The target is an Hpt (histidine phosphotransfer) domain protein from Lysobacter. The site is mostly helical, with nonpolar side chains lying among charged and polar ones. The starting design is an 88-residue minibinder that meets it with two helices. All structures and outcomes here are computed predictions, untested by experiment.

Target sequence: MTIHFPELAKLLENDQNKLQRVVWEFYRSSIKDLRRLEQAAAANEWQSVQRLAQRIQIGCLQLGEHDAANAAAGLAHSSAEFFADAYRQSLPQIVQTLDRAEEFVARGIAERNLPPDSAGVDITRH

Starting binder sequence: MKKRLSPKGRKKRKKRKEERLQAILQFLMPTFKAIFKFVIDIFANPLDDGDDDDEIEEYLELIFDTLVLFFLIVFLVFDDDDDDDDDD

The predicted pose of the binder on its target:
């Protein structure tokens, strides 16, 4: 599978510059939420975990990443008896999606910025 | 050679634009519904014993980041380059 974020790419008519902008903004906001979510889980603050998971779910939906969105939804709506289990089951798919987003943005910078590459400003716009 | 849009060509182009709009809406509607629910859930649940300025700022930050990404997608989806329509 060589196409990252295929539903979003199709919606953007395979415009790689537009795709890079969206994925960068998704990553920037979602990595903050993931770090906060992990801190809240370590502190047993499960209401915060669930609120942050719901936020990440929405970000995944905005990218068309349905497997990660479903994992985040499972965590966001888990019952008190199953918070830790839901966290353990859901976290790997959430992390995997953020890793793919990071790799996509980093690879796009390296491959798209061959000479001439003076237009890196669009990526720093965030 | 005369470049013209026959009635058949205009009808086909209009149908493609309508199909694209429908696909965009089908993608964005579940996302908008999820955003709306998220915002409602924040206001429907009373603030716990941490109802200070920091908690309110956290909620606003989460809503703001969500809206920024949503409207970025909407803006880029509807960012129309007239010349690109002919290539696709």
């Amino acid at each position: 599978m060589t196409i990252h974020f295929p539903e979003l790419a199709k919606l953007l008519e395979n415009d790689q510059n537009k795709l890079q902008r969206v994925v960068w903004e998704f990553y920037r906001s979602s990595i903050k939420d993931l770090r906060r979510l992990e801190q809240a889980a370590a502190a047993n603050e499960w209401q915060s975990v669930q609120r942050l998971a719901q936020r990440i779910q929405i970000g995944c939906l905005q990218l068309g990443e349905h497997d990660a969105a479903n994992a985040a939804a499972g965590l966001a709506h888990s019952s008190a008896e199953f918070f830790a289990d839901a966290y353990r089951q859901s976290l790997p798919q959430i992390v995997q999606t953020l890793d793919r987003a990071e790799e996509f943005v980093a690879r796009g910078i390296a491959e798209r910025n061959l000479p001439p590459d003076s237009a890196g400003v669009d990526i720093t716009r965030h | 050679m005369k470049k013209r849009l026959s009635p058949k060509g205009r009808k086909k182009r209009k149908k493609r634009k309508e199909e694209r709009l429908q696909a965009i809406l089908q993608f964005l509607m579940p996302t908008f519904k999820a955003i709306f629910k998220f915002v409602i859930d924040i206001f429907a649940n009373p603030l716990d014993d941490g109802d200070d300025d920091d908690e309110i700022e956290e909620y606003l930050e989460l809503i703001f980041d969500t809206l920024v990404l949503f409207f970025l997608i909407v803006f880029l989806v509807f960012d129309d380059d007239d010349d690109d329509d002919d290539d696709d």

The binder's first helix runs past target L11, Q62 and I58, while its second follows target R51, R55, E25, V22 and K18. Substitutions always refer to the binder, and each trial is built on the best design so far.

## Trial 1

The T66→S/L72→M/L76→M variant is indistinguishable from the starting design in predicted binding, and is not retained. Serine preserves threonine's hydrogen bonds to target R55 and Q62. The methionines cover much the same surface as the leucines, with M76 also reaching target V22. These conservative exchanges seem to leave the interface chemistry intact.

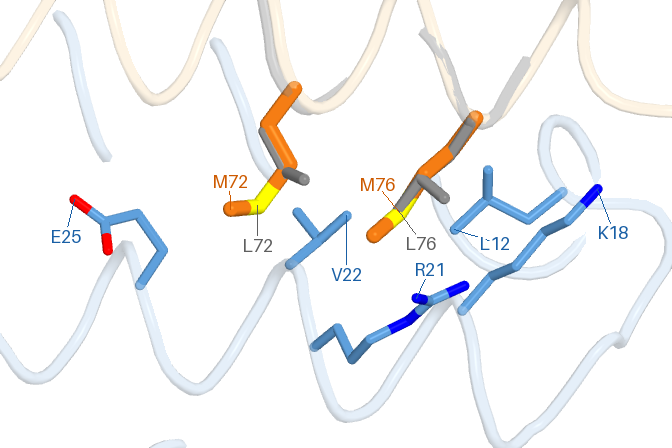
L76→M and L72→M near target K18, R21, V22 and E25, with old side chains gray, new ones orange and target residues blue. Here and below, any dashes link polar atoms that lie close in one sampled model; the discussion ignores those that don't recur across predictions.

## Trial 2

R20→L/I35→F/T66→Y is predicted to reduce affinity. In the first helix, R20 forms a salt bridge with target E13 and a hydrogen bond to the backbone of target L11, whereas leucine makes no stable contact. F35 only grazes target I58, against which isoleucine rested. Y66 reaches target I58 but gives up the hydrogen bond to target R55. Any of these losses could contribute.

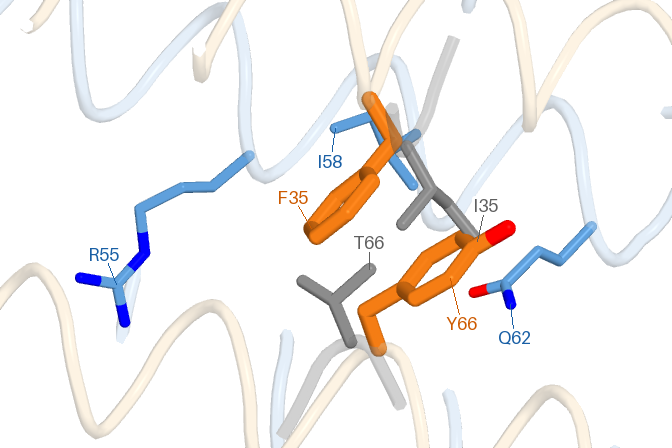
T66→Y and I35→F beside target R55, I58 and Q62.

## Trial 3

Y59→N is a predicted improvement on the best design so far, and is carried forward. The tyrosine, in the second helix, simply lies against target R51. Asparagine hydrogen-bonds to it, and the backbone of binder N45 does so too. A small hydrogen-bond acceptor appears to suit this arginine better than an aromatic ring.

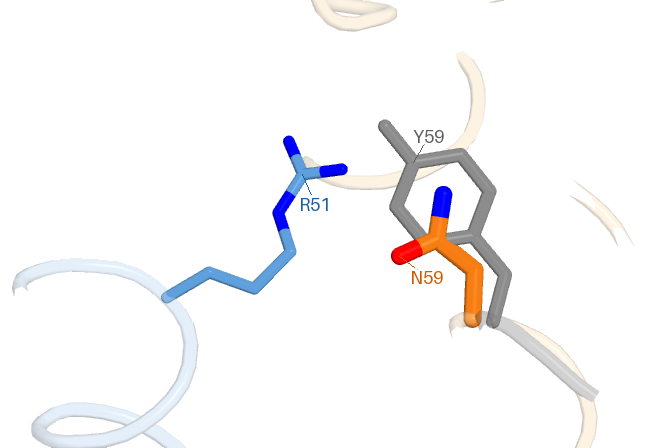
Y59→N beside target R51.

## Trial 4

Incorporating R20→L alone is expected to reduce affinity. The salt bridge to target E13 and the hydrogen bond to the L11 backbone again vanish, and leucine finds no lasting partner. A new salt bridge between binder E55 and target R51 does not compensate. In this design, arginine's reach and charge appear to matter.

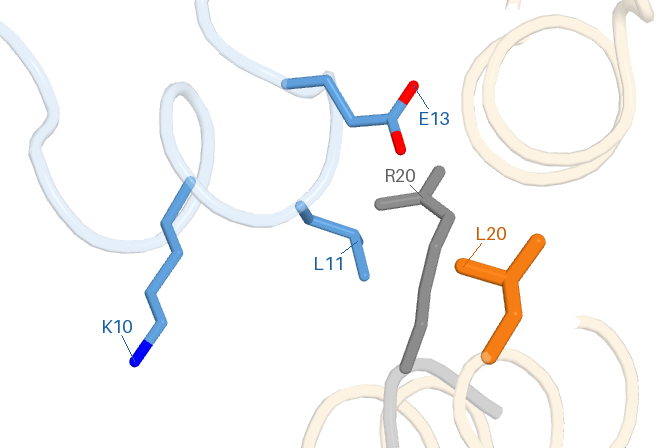
R20→L near target K10, L11 and E13.

## Trial 5

According to the structural model, I42→T/L62→D/L67→I leaves binding essentially unaffected. Binder L62 lies against target R51, L52 and R55. Aspartate instead forms salt bridges with target R36 and R55, but sits close to the like-charged target D33, and binder E61 loses its own salt bridges. These effects may cancel. T42 still touches target R51, and position 67 stays off the interface.

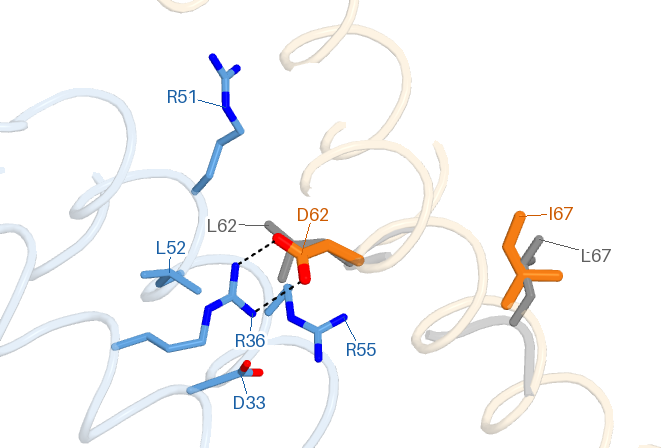
L62→D and L67→I, with target D33, R36, R51, L52 and R55.

## Trial 6

With R20→K/F27→L/L69→A, the binder's predicted hold on the target is about the same. Lysine keeps the salt bridge to target E13, though not the backbone hydrogen bond. L27 remains against target L11 and Q62, while A69 is too short to reach target E25 and F26. New contacts from binder A23 and L28 to target L11 may offset that loss.

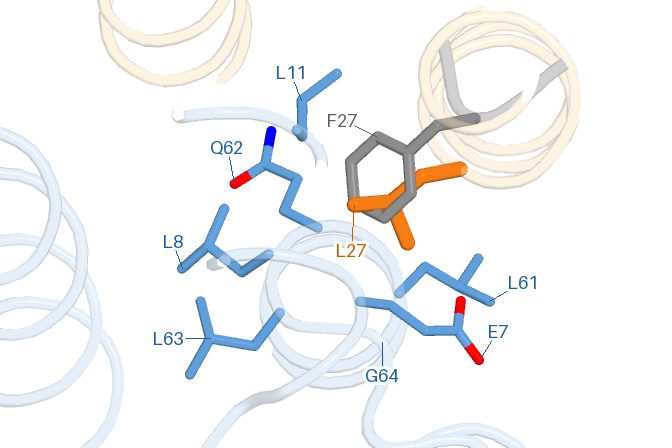
F27→L among target E7, L8, L11, L61, Q62 and G64.

## Trial 7

Set against the best design so far, the L62→K variant is inferior in predicted binding. Lysine gains a salt bridge with target D33 and a hydrogen bond to target S29, but abandons target R51 and L52. Binder N59 also loses its bond to target R51, and binder E61 its bridge to target R36. A positive charge among these arginines probably costs more than it earns.

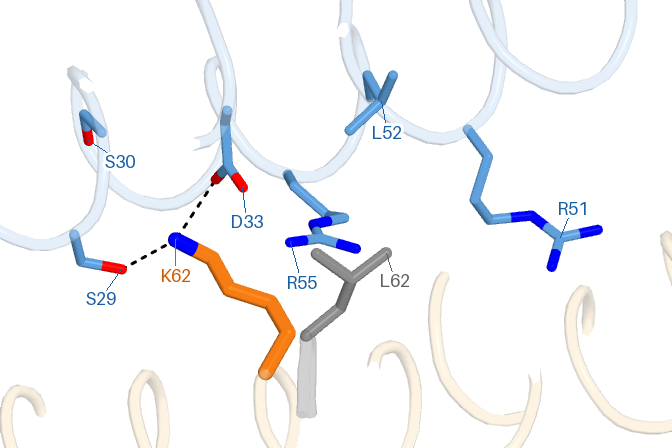
L62→K near target S29, D33, R51, L52 and R55.

## Trial 8

F38→N/L62→R/L69→N causes a large drop in predicted affinity. Like lysine, R62 pairs with target D33, but it lies close to the positive R36 and R55. N38 and N69 hydrogen-bond to target Q54 and Q62 respectively, yet both cover less surface: position 38 leaves target R51 and R55, and position 69 leaves target E25 and F26. Repulsion and lost packing are both plausible causes.

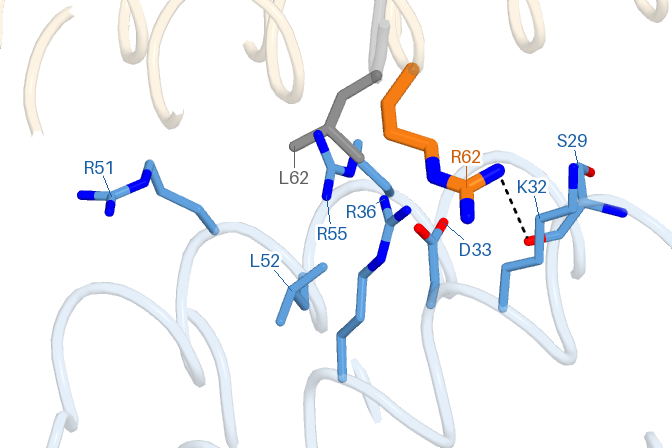
L62→R near target K32, D33, R36, R51 and R55.

## Trial 9

L69→F/F75→Y/V77→L improves on the best design so far in the model, and all three substitutions are kept. In the second helix, F69 retains leucine's contacts with target E25, F26 and Q62 and adds V22. L77 extends from target L11 to L12, while position 75 has no stable contact before or after. Fuller coverage of nonpolar surface is the likely benefit, although it cannot be assigned to one residue.

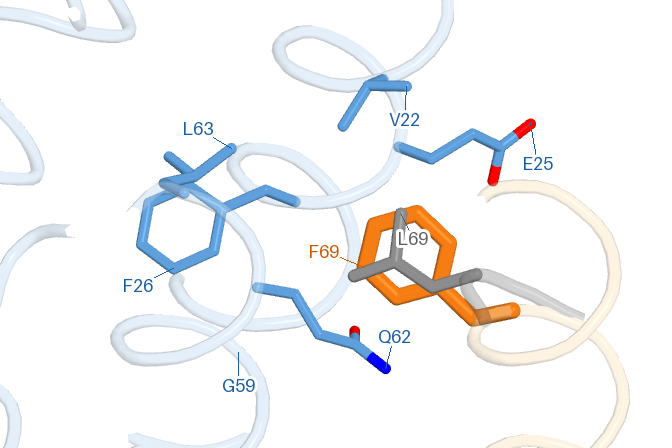
L69→F among target V22, E25, F26 and Q62.

## Trial 10

Incorporating R20→L/E55→Q/I73→V is not expected to alter affinity appreciably. Binder positions 20 and 55 lose their salt bridges to target E13 and R51 respectively, while V73 keeps isoleucine's contacts with target V22 and Q62. This time L20 settles against target L11 and E13, which may explain the contrast with trial 4. The value of arginine here seems to depend on the rest of the design.

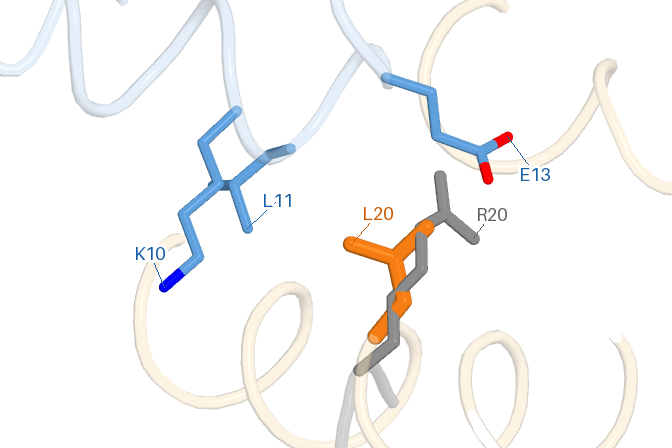
R20→L beside target K10, L11 and E13.

## Trial 11

According to the model, L77→N decreases binding. Asparagine still touches target L11 but no longer L12, and nearby binder D79 loses its backbone hydrogen bond to target K18. A polar amide is probably a poor partner for the two target leucines, which supports a hydrophobic residue at this end of the second helix.

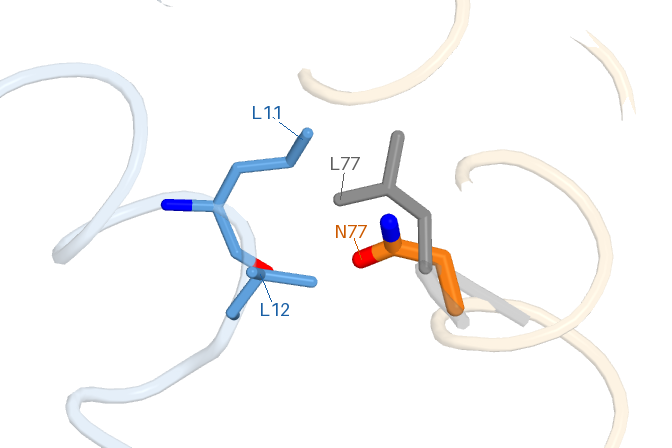
L77→N beside target L11 and L12.

## Trial 12

With I42→T/L62→D/L72→F, the modelled hold on the target is essentially unchanged. D62 keeps leucine's contacts with target R55 and adds salt bridges to target R36 and R51. T42 largely withdraws from target R51, while F72 rests on target R21, which leucine only brushed. As in trial 5, the added charge pairs bring no net gain in a variant that also carries T42.

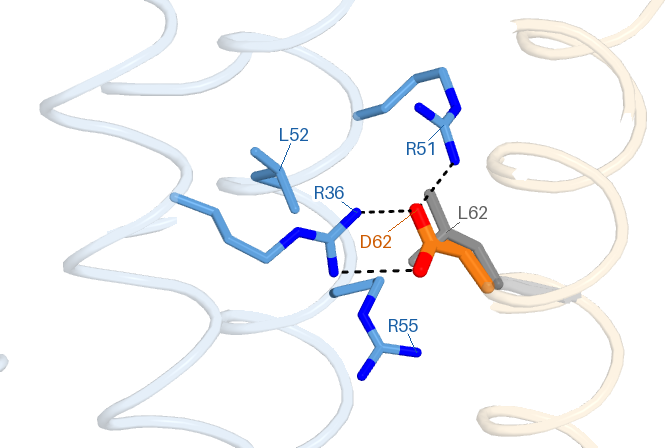
L62→D near target R36, R51, L52 and R55.

## Trial 13

The D49→N/L62→D/I73→V variant is superior in predicted binding and becomes the best design so far. D62 again adds a salt bridge to target R36, and V73 preserves the contacts with target V22 and Q62. In the binder's loop between the helices, N49 only skims target E45, but neighboring D48 gains a hydrogen bond to the backbone of target W46, despite approaching the like-charged E45.

Removing one negative charge may let this acidic loop settle closer. Since D62 and V73 have each appeared in neutral variants, the gain may depend on N49 or on the combination.

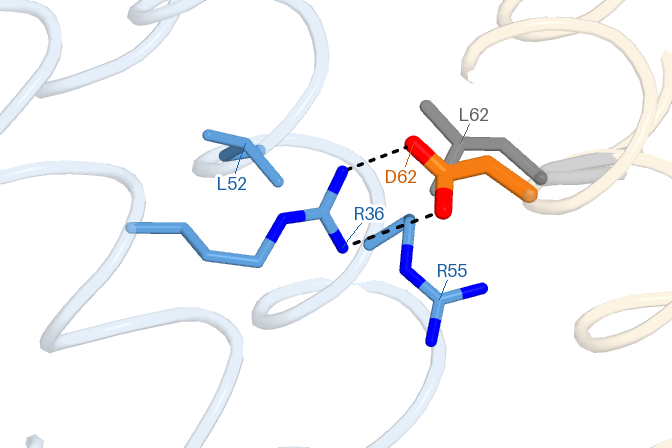
L62→D beside target R36, L52 and R55.

## Trial 14

T31→V is predicted to be affinity-neutral. Valine, similar in shape to threonine, keeps this first-helix contact with target Q62 and adds L61. Meanwhile, binder F27 loses target G64 and binder F70 loses target Q62. The threonine hydroxyl appears dispensable, but replacing it offers no evident advantage.

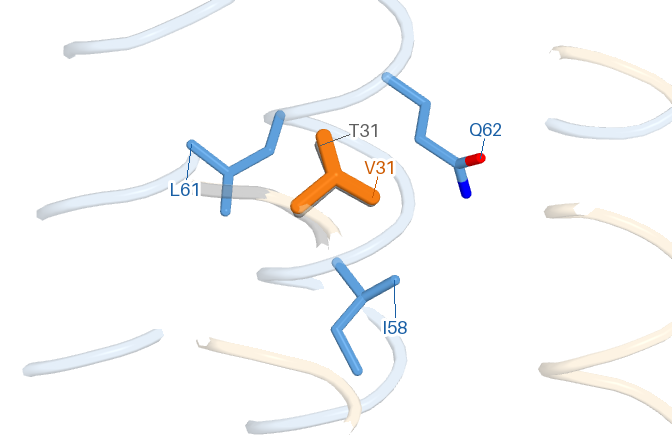
T31→V near target I58, L61 and Q62.

## Trial 15

D79→K brings no real change from the best design so far in computed binding. Position 79, in the binder's acidic tail, touches target K18 and hydrogen-bonds to it through the backbone. Both interactions survive the charge reversal, probably because a main-chain bond depends little on the side chain.

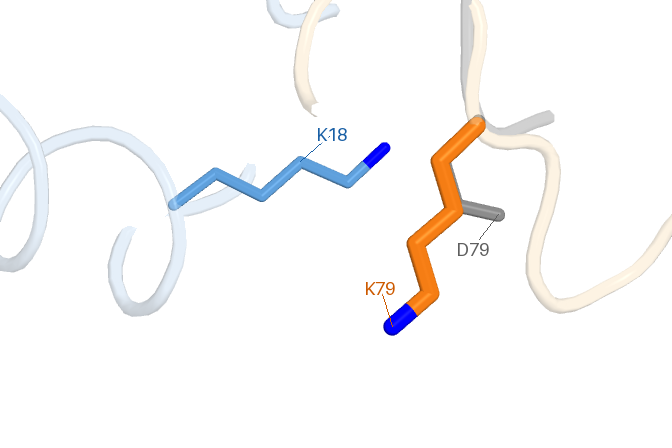
D79→K beside target K18.

## Trial 16

Incorporating P30→F/P46→Q/F70→P is expected to reduce affinity sharply. F30 gains fuller contact with target L61 and Q62, but binder F27 loses target E7, L8 and G64. Q46 loses proline's faint contacts with target Q47 and R51, and P70 scarcely reaches target Q62, where phenylalanine rested. Proline lacks a backbone hydrogen-bond donor and may distort the second helix, although crowding by F30 could also contribute.

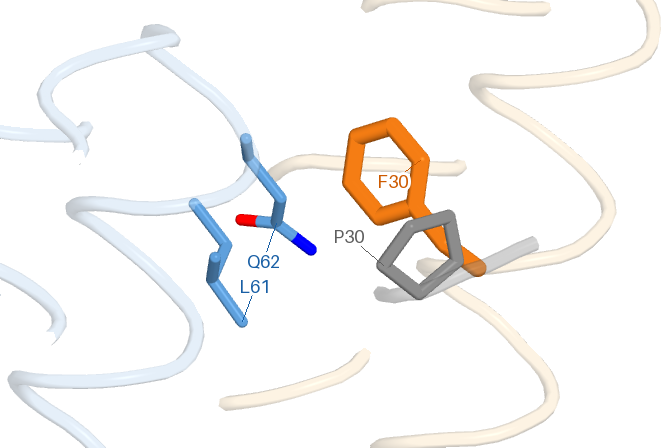
P30→F beside target L61 and Q62.

## Trial 17

According to the model, F27→K/T31→Q/T66→Y greatly decreases binding. The binder cannot be placed reliably, so only the former contacts are informative. F27 spans target E7, L8, L11, Q62 and G64, a partly nonpolar patch likely to disfavor lysine. T31 touches target Q62, and T66 hydrogen-bonds to target R55. Enlarging both threonines may add crowding, but the causes cannot be separated.

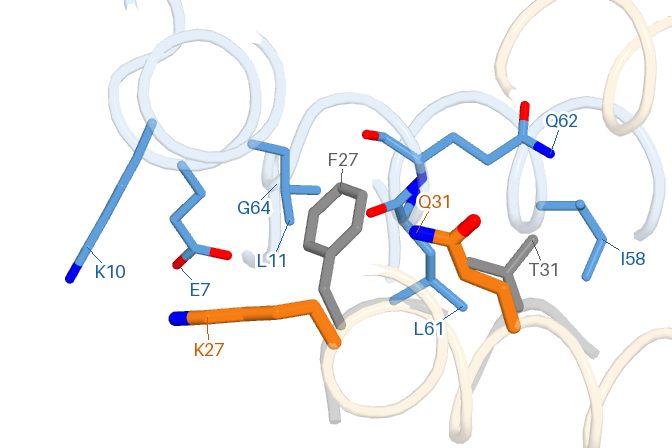
F27→K and T31→Q, with target E7, L11, I58, L61 and Q62.

## Trial 18

With T31→V/A34→T/D65→E, the predicted hold stays about the same. V31 again reaches target L61, and T34 sits more fully than alanine against target Q57, I58 and L61. The longer E65 forms salt bridges with target K32 and R55, where aspartate hardly reached R55. Losses elsewhere, including the hydrogen bond from binder D41 to target Q50, may balance these additions.

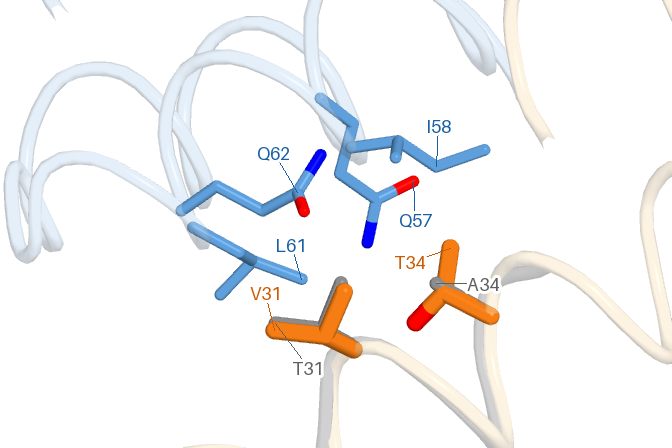
T31→V and A34→T near target Q57, I58, L61 and Q62.

## Trial 19

Set against the best design so far, R20→Q/D41→L/F70→P is far inferior in predicted binding. The model yields no dependable arrangement of the complex. Glutamine lacks R20's charge for pairing with target E13, and leucine cannot reproduce D41's hydrogen bonds to target Q50 and Q54. Proline again replaces F70 within the second helix. Its presence in both this variant and trial 16 makes it a suspect, though it is never tested alone.

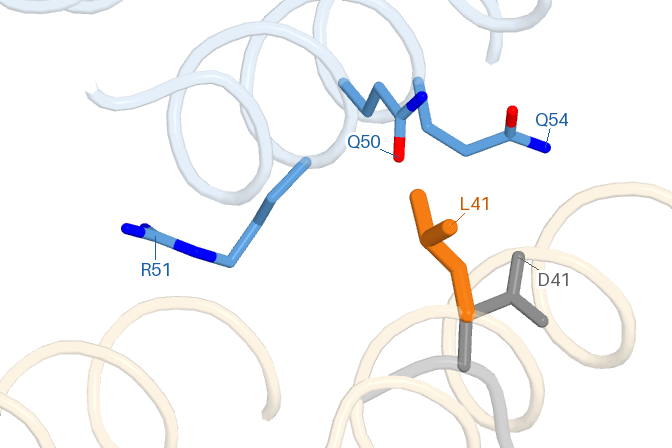
D41→L near target Q50, R51 and Q54.

## The final design

The best design overall comes from trial 13 and carries D49→N/Y59→N/L62→D/L69→F/I73→V/F75→Y/V77→L. It is predicted to bind far better than the starting design, with a confidently modelled interface.

Final binder sequence: MKKRLSPKGRKKRKKRKEERLQAILQFLMPTFKAIFKFVIDIFANPLDNGDDDDEIEENLEDIFDTLVFFFLVVYLLFDDDDDDDDDD

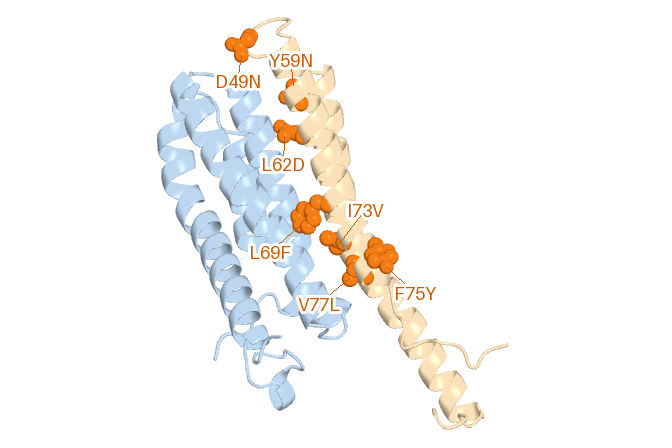
The final complex, with the target pale blue, the binder pale orange and side chains that differ from the start as orange spheres.

## What the target asks of a binder

The predictions favor hydrophobic side chains along the surface formed by target L8, L11, L12, V22, F26 and I58 and the adjacent Q62. Binder F27, I35, F38, F69, F70, V73 and L77 cover it. The evidence is most direct at position 77, where leucine outperforms asparagine. Leucine at 27 and alanine at 69 are tolerated in one combination, so aromatic rings are not strictly required there.

Around target R36, R51 and R55, the predictions favor hydrogen-bonding or acidic partners: asparagine at binder position 59, a small hydroxyl residue at 66, and aspartate at 62, although the last accompanies a gain in only one combination. Binder D41 and the loop residue D48 add hydrogen bonds nearby. A positive residue at binder position 20 pairs with target E13, though its importance varies with context.

The predictions disfavor positive charge at binder position 62 and a polar amide at 77. Proline at 70, tyrosine at 66, lysine at 27 and asparagine at 38 or 69 also warrant caution, though they occur only in poorer variants with several substitutions. Extra contacts alone often leave predicted binding unchanged, so each substitution is best judged together with the interactions it displaces.